# Single replacements in a minibinder against an HTH domain-containing protein

The binder covered a largely helical surface of an HTH domain-containing protein from Peptostreptococcaceae, where aromatic and aliphatic side chains lay among polar and charged ones. All structures and effects on binding described here came from computational prediction, not laboratory measurement.

Target sequence: MDEVKIDGDYIEKLLNRLVNDYRMDWKLLSNILGVEANKLKNYKKYQRELFKDFNNWVCWTNKALMLDFISSDSADFRLKAYLKLLVDEYGINPESIAKFSKVNKSDVIKILNGYTDEISTEIKYNISSCIIKLVDIVKS

Starting binder, 83 residues: SLKKVLKKKFGLIDPQADIYMKEIESDPELAEQAIKSALEYLIEKGDYEEYEKLKKEVKEGFGEKFAPLLEEMDKKKKKKKKQ

In silico complex, binder last:
């Protein structure tokens, strides 16, 4: 399938989707993303200026992507995705996550392997609660 | 390896990282900024093994296109190690 590119057209469509489809307003987005509302509304005009701070540009565009994903991805997908991030990229042992969450290691492993639908809602809730804190801690 | 480092630096899940990697792969200016960002992160964290691995992969994938950047980053790494 054709690639999704994070270019000026993609960013403008994303930002307009957040306002028009998800009923956010530009002032709220400005505060959340840390970018002036005028520059968000007219992103393509300002994109070269905004690119100059690459780290900041990734940070705020990723926040916009995450807002879009809340509405478009499933809870099970999101649970697996962040669990994999913690384990695969940050190196947190699945057994440690299980102990923090007060669940069995096998439950964590099943989610990592894509068998999330085999796990009770209570267990998913416990793991999700743990993940919220762990992601916040490791992203420092 | 670039994707992996950026995922760790910015806390990106795979769908997010894939979007950035596609743009990086098609835009040399973005690629340079992304490589710089990743190498600076690895220097800050003291992960010199991954630093050398990423440098090697950049040379293999882009040849000498980013040689001035890699020289700049090597100087920064050298300064940091002296600390």
């Amino acid at each position: 399938m054709d690639e999704v590119k994070i270019d000026g057209d993609y960013i403008e469509k994303l930002l307009n989707r957040l306002v028009n489809d998800y009923r956010m307003d530009w002032k709220l987005l400005s505060n959340i993303l840390g970018v002036e509302a005028n520059k968000l509304k007219n992103y393509k005009k300002y994109q070269r200026e905004l690119f100059k701070d690459f780290n900041n540009w990734v940070c705020w565009t990723n926040k916009a992507l995450m807002l879009d994903f809340i509405s478009s991805d499933s809870a099970d997908f999101r649970l697996k995705a962040y669990l994999k991030l913690l384990v695969d990229e940050y190196g947190i042992n699945p057994e440690s996550i299980a102990k923090f969450s007060k669940v069995n290691k096998s439950d964590v492993i099943k989610i990592l392997n894509g068998y999330t639908d085999e796990i009770s809602t209570e267990i998913k809730y416990n793991i999700s609660s743990c993940i919220i804190k762990l992601v916040d801690i490791v992203k420092s | 390896s670039l994707k992996k480092v950026l995922k760790k630096k910015f806390g990106l899940i795979d769908p997010q990282a894939d979007i950035y990697m596609k743009e990086i792969e098609s835009d040399p200016e973005l690629a340079e900024q992304a490589i710089k960002s990743a190498l600076e992160y690895l220097i800050e964290k003291g992960d010199y093994e991954e630093y050398e691995k990423l440098k090697k992969e950049v040379k293999e994938g882009f040849g000498e296109k980013f040689a001035p950047l890699l020289e700049e980053m090597d100087k920064k790494k050298k300064k940091k190690k002296k600390q």

At the start, the binder's first helix and following loop ran from target N55 and V58 to Y82, L85, E89 and Y90. Its second helix crossed target I6, W57, N62, L65 and F69, and its third lay against F54. Each trial made one replacement in the running best, initially the starting binder.

Trial 1. K8T left predicted binding about the same. Binder K8, in the first helix, packed against target Y90 and made a backbone hydrogen bond to it. Threonine kept the bond without the packing, suggesting that the lysine side chain contributed little. K8 was retained.

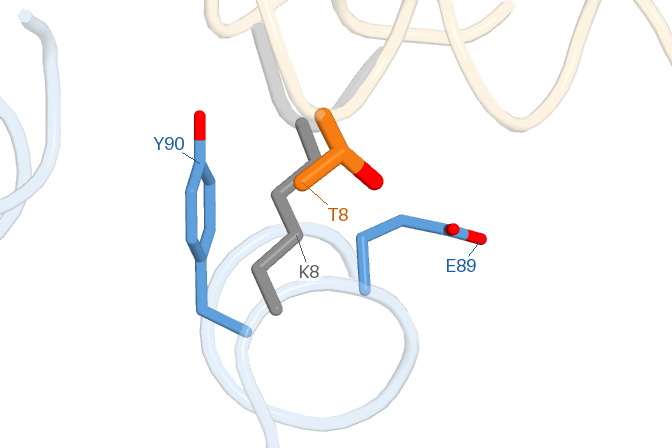
K8T beside target E89 and Y90, with the old side chain in gray, the new one in orange and target residues in blue. In every panel, a dashed line is a polar contact in that particular model; the text goes by what most predictions agree on, which may be fewer bonds.

Trial 2. The F10L variant was predicted to bind less tightly than the running best. Binder F10, in the first helix, rested on target N55, V58 and C59. With leucine, no reliable bound arrangement was obtained, so new contacts could not be assigned. The broad aromatic ring may have provided an anchor that a smaller, branched side chain could not. F10 was retained.

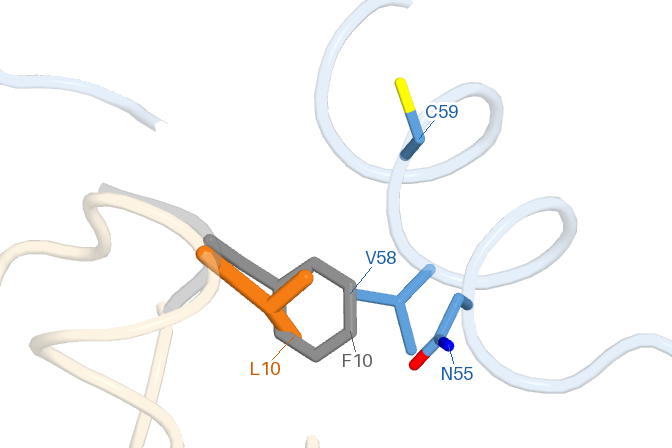
F10L beside target N55, V58 and C59.

Trial 3. With Q16H, modelled engagement with the target intensified. Binder Q16, in the second helix, had contacted only target F69. Histidine kept that contact, added packing against L65 and M66, and hydrogen-bonded to N62, while binder I13 also reached F69. A flat ring bearing polar nitrogens plausibly suited this mix of nonpolar surface and an amide. The variant became the running best.

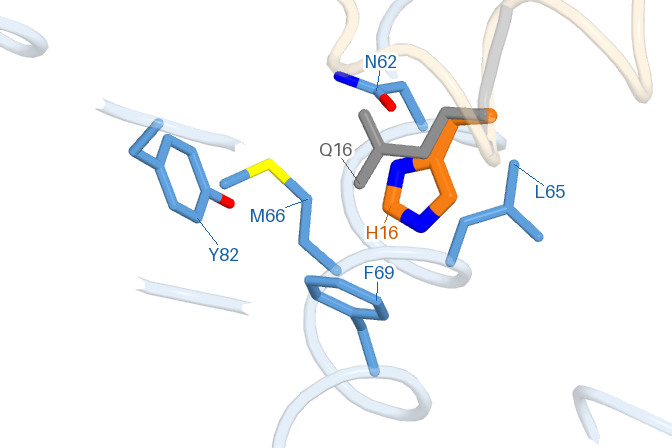
Q16H among target N62, L65, M66, F69 and Y82.

Trial 4. E23L strengthened predicted binding. Binder E23, in the second helix, had lain against target D7, placing like charges together. Leucine removed that charge and packed against target I6 and I11, so relief of repulsion and better hydrophobic contact may both have helped. Elsewhere, binder K22 met target I6, binder D27 formed a salt bridge with target R48, and binder E29 met target F51. The running best now carried Q16H/E23L.

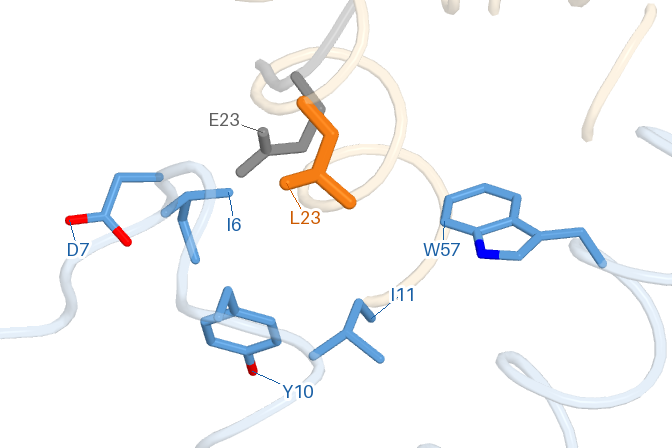
E23L among target I6, D7, Y10, I11 and W57.

Trial 5. In the calculations, Y20I improved binding. Binder Y20, in the second helix, had packed against target W57, V58 and L65, with hydrogen bonds to T61 and the backbone of V58 and N62. Isoleucine gave up those bonds and rested on N62 and L65. Binder L23 now reached target W57, and binder I24 and Q33 gained contacts with target F54 and the F51 backbone, respectively. Binder F10 and I19 lost their respective contacts with target F54 and I6. The bulky tyrosine may have kept its neighbors from settling onto the target. The running best became Q16H/Y20I/E23L.

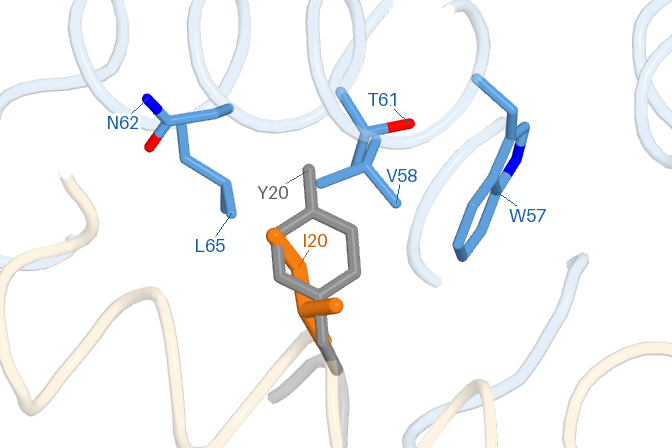
Y20I among target W57, V58, T61, N62 and L65.

Trial 6. For K7L, predicted binding went down. Binder K7, in the first helix, packed against target E89 and formed a salt bridge with it. Leucine contacted E89 and L85 but could not pair with the carboxylate. The added packing, and a new backbone hydrogen bond from binder G11 to target K139, apparently did not compensate. K7 was retained.

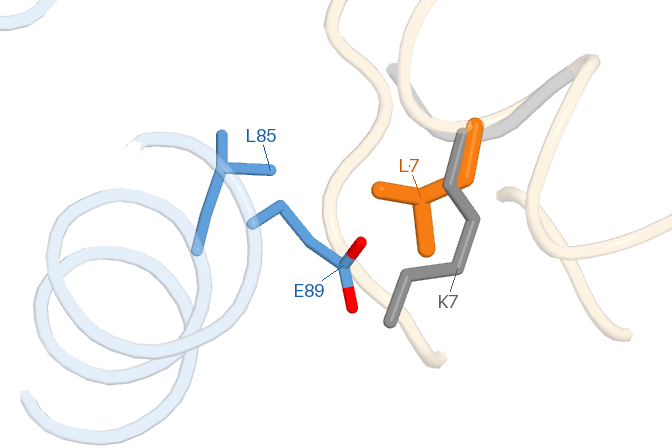
K7L beside target L85 and E89.

Trial 7. The Q33Y variant was expected to bind about as tightly as the running best. Binder Q33, in the third helix, lay against target F54 and hydrogen-bonded to the F51 backbone. Tyrosine exchanged that bond for packing across F51, K52 and F54, probably a roughly even trade. Q33 was retained.

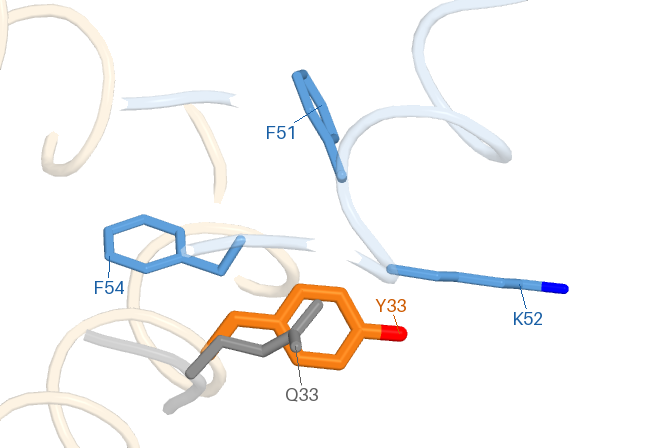
Q33Y beside target F51, K52 and F54.

Trial 8. Modelled engagement remained steady with S26E. Binder S26, in the second helix, only grazed target I6, and glutamate did the same. The new charge found no partner at this peripheral position, and the replacement was not kept.

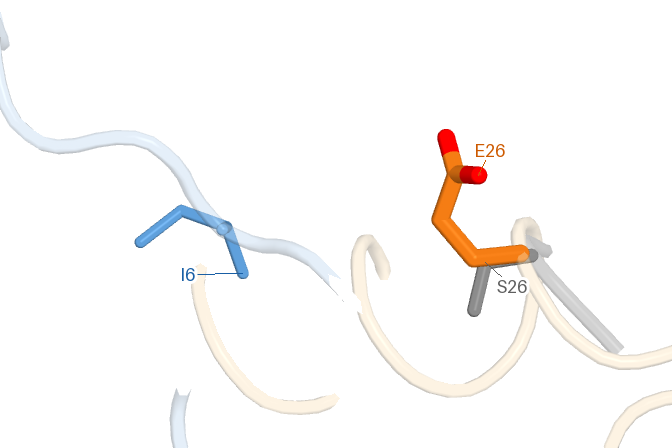
S26E near target I6.

Trial 9. E72K left computed binding essentially unchanged. Binder position 72, in the fifth helix, made no persistent contact with the target as either glutamate or lysine, which probably explained why reversing its charge mattered so little. E72 was retained.

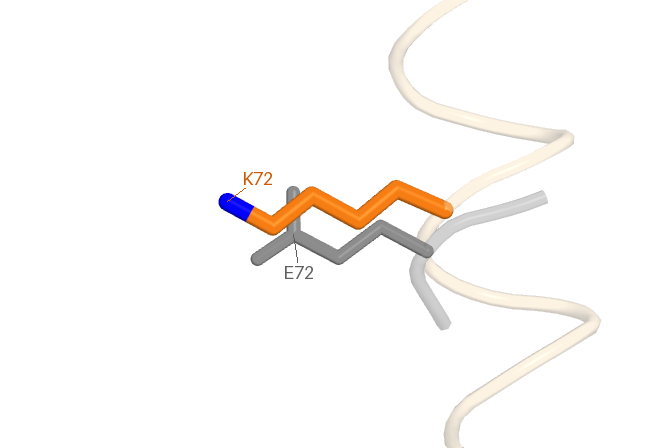
E72K, with no target residue close enough to be drawn.

Trial 10. G11E was predicted to weaken binding. Binder G11, in the loop after the first helix, made a backbone hydrogen bond to target Y90. Glutamate packed against and hydrogen-bonded to Y90, and added a salt bridge and a backbone hydrogen bond with target K139. However, binder K4 lost its salt bridge to target E89, and binder K8 lost its hold on Y90. Glycine permits backbone angles that other residues disfavor, so the new side chain may have distorted the turn and shifted the first helix. G11 was retained.

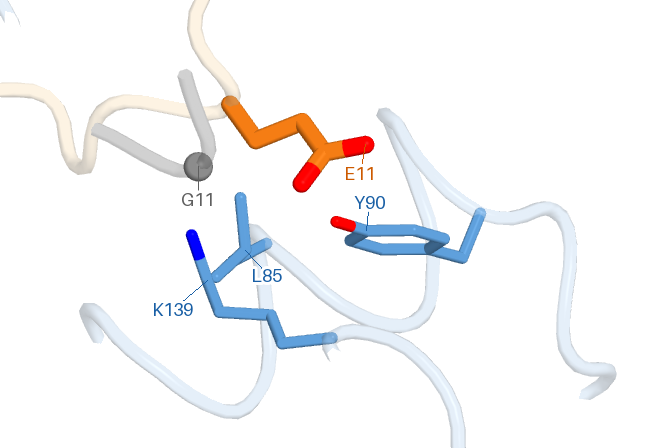
G11E beside target L85, Y90 and K139.

Trial 11. For E29N, predicted binding stayed level. Binder E29, in the third helix, formed a salt bridge with target R48, whereas the shorter, neutral asparagine scarcely reached it. The bridge appeared dispensable, perhaps because binder D27 also paired with R48. The replacement was not kept.

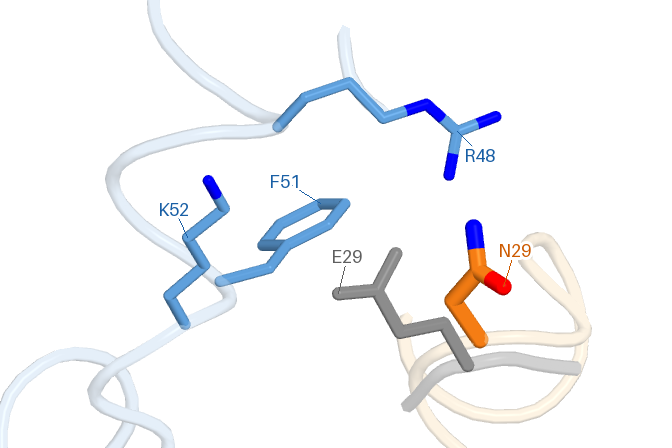
E29N near target R48, F51 and K52.

Trial 12. The L23F variant bound about as tightly as the running best in the model. Binder L23 by now contacted target I6, D7, I11 and W57, and phenylalanine exchanged D7 for Y10. Binder I20 traded target N62 and L65 for V58, and binder L30 lost target W57. The patch seemed to accommodate a larger hydrophobic group through repacking, without net benefit. L23 was retained.

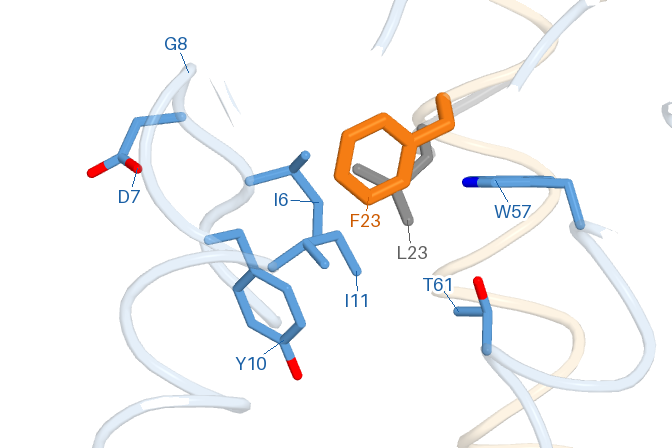
L23F among target residues including I6, Y10, I11 and W57.

Trial 13. With L23I, predicted engagement held steady. Isoleucine at binder position 23 preserved leucine's contacts with target I6, I11 and W57 and dropped the one with D7. Together with trials 4 and 12, this suggested that an uncharged, hydrophobic side chain mattered more than its exact shape. L23 again stayed.

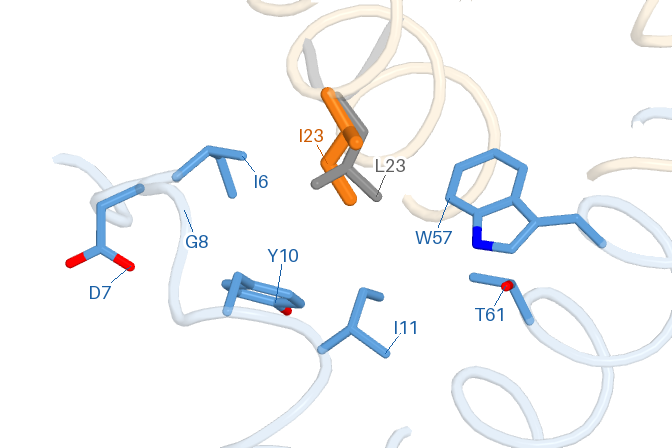
L23I among target residues including I6, D7, I11 and W57.

Trial 14. K45L made no appreciable difference to predicted binding. Neither lysine nor leucine at this position in the binder's third helix held a lasting contact with the target, so the added hydrophobicity had no evident use. K45 was retained.

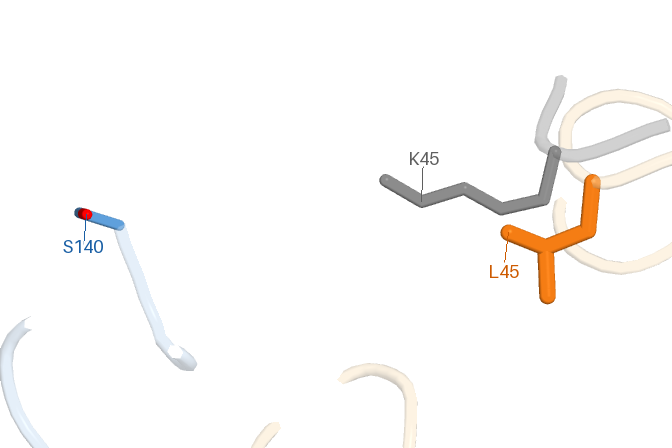
K45L with target S140.

Trial 15. In the calculations, I20H left binding about the same. Binder I20 rested on target N62 and L65, while histidine packed against W57, V58 and N62 and hydrogen-bonded to T61. It thus recovered some of the original tyrosine's contacts with a smaller ring. Moderate size, more than polarity, may have been what this site required. I20 was retained.

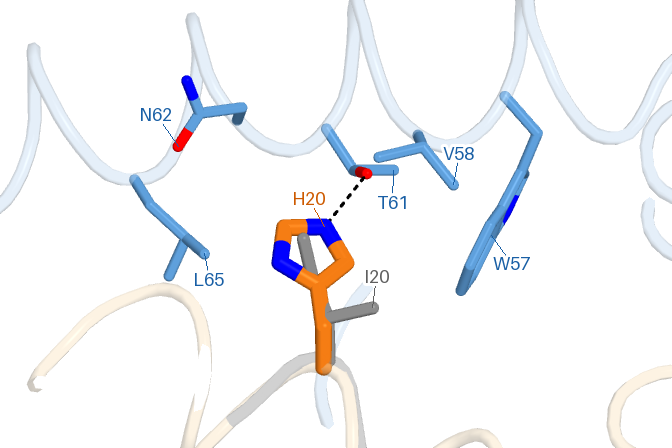
I20H among target W57, V58, T61, N62 and L65.

Trial 16. For K7Y, predicted binding fell. Tyrosine at binder position 7 lost lysine's packing and salt bridge with target E89 and made no stable contact of its own. Binder K4 also lost target E89, and binder K8 lost target Y90. As with K7L, the result pointed to a need for positive charge here. K7 was retained.

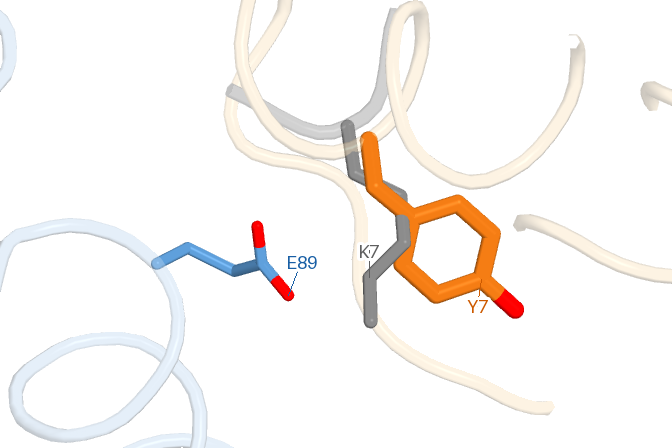
K7Y near target E89.

Trial 17. The I13S variant was predicted to bind less tightly than the running best. Binder I13, in the loop before the second helix, packed against target A81, Y82 and L85. The small, polar serine made no sustained contact, and binder K4 and K7 lost their salt bridges to target E89. Isoleucine probably both filled this hydrophobic patch and helped position the first helix. I13 was retained.

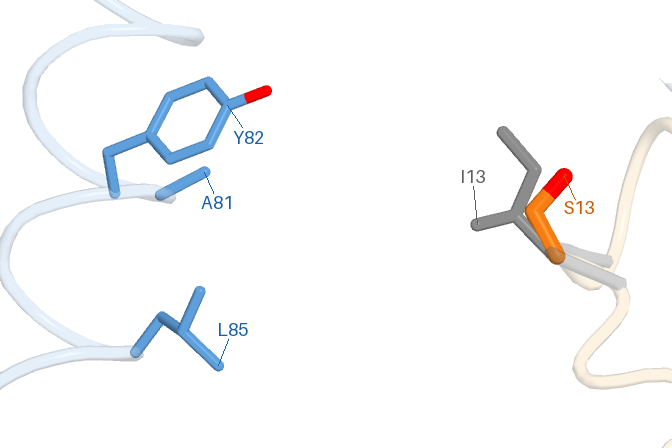
I13S beside target A81, Y82 and L85.

The best design overall was Q16H/Y20I/E23L, with all its replacements in the second helix. It was predicted to bind far better than the starting binder, and its interface was modelled with confidence.

Final binder: SLKKVLKKKFGLIDPHADIIMKLIESDPELAEQAIKSALEYLIEKGDYEEYEKLKKEVKEGFGEKFAPLLEEMDKKKKKKKKQ

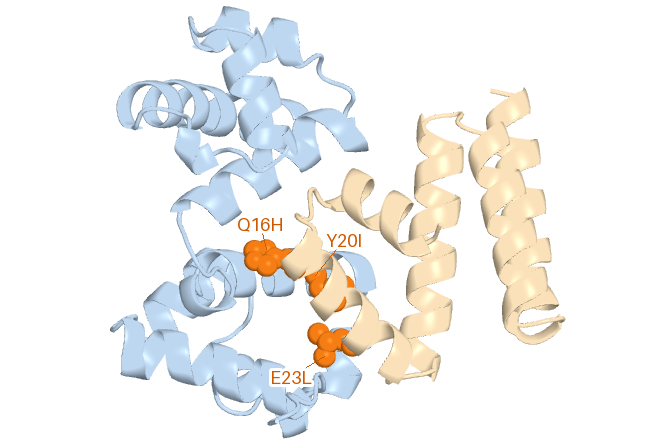
The final complex, with the target in pale blue, the binder in pale orange and side chains that differ from the start as orange spheres.

Along the binder's second helix, the predictions favored histidine at position 16 against target N62, L65 and M66, a medium-sized isoleucine or histidine at 20 beside N62, and leucine, isoleucine or phenylalanine at 23 against I6, I11 and W57. In the first helix and loop, they favored lysine at 7 opposite target E89, phenylalanine at 10 on V58 and C59, glycine at 11, and isoleucine at 13 against A81, Y82 and L85. Binder I24, L30, A34 and S37 covered target F54 but were not varied, while the replacements tried at 8, 26, 29, 33, 45 and 72 made little difference.

The predictions argued against an acidic side chain facing target D7, a ring as large as tyrosine at binder position 20, loss of the charge at 7, and smaller side chains at 10 or 13. They also disfavored glutamate at 11, whose new contacts came at the expense of the first helix's hold on the target.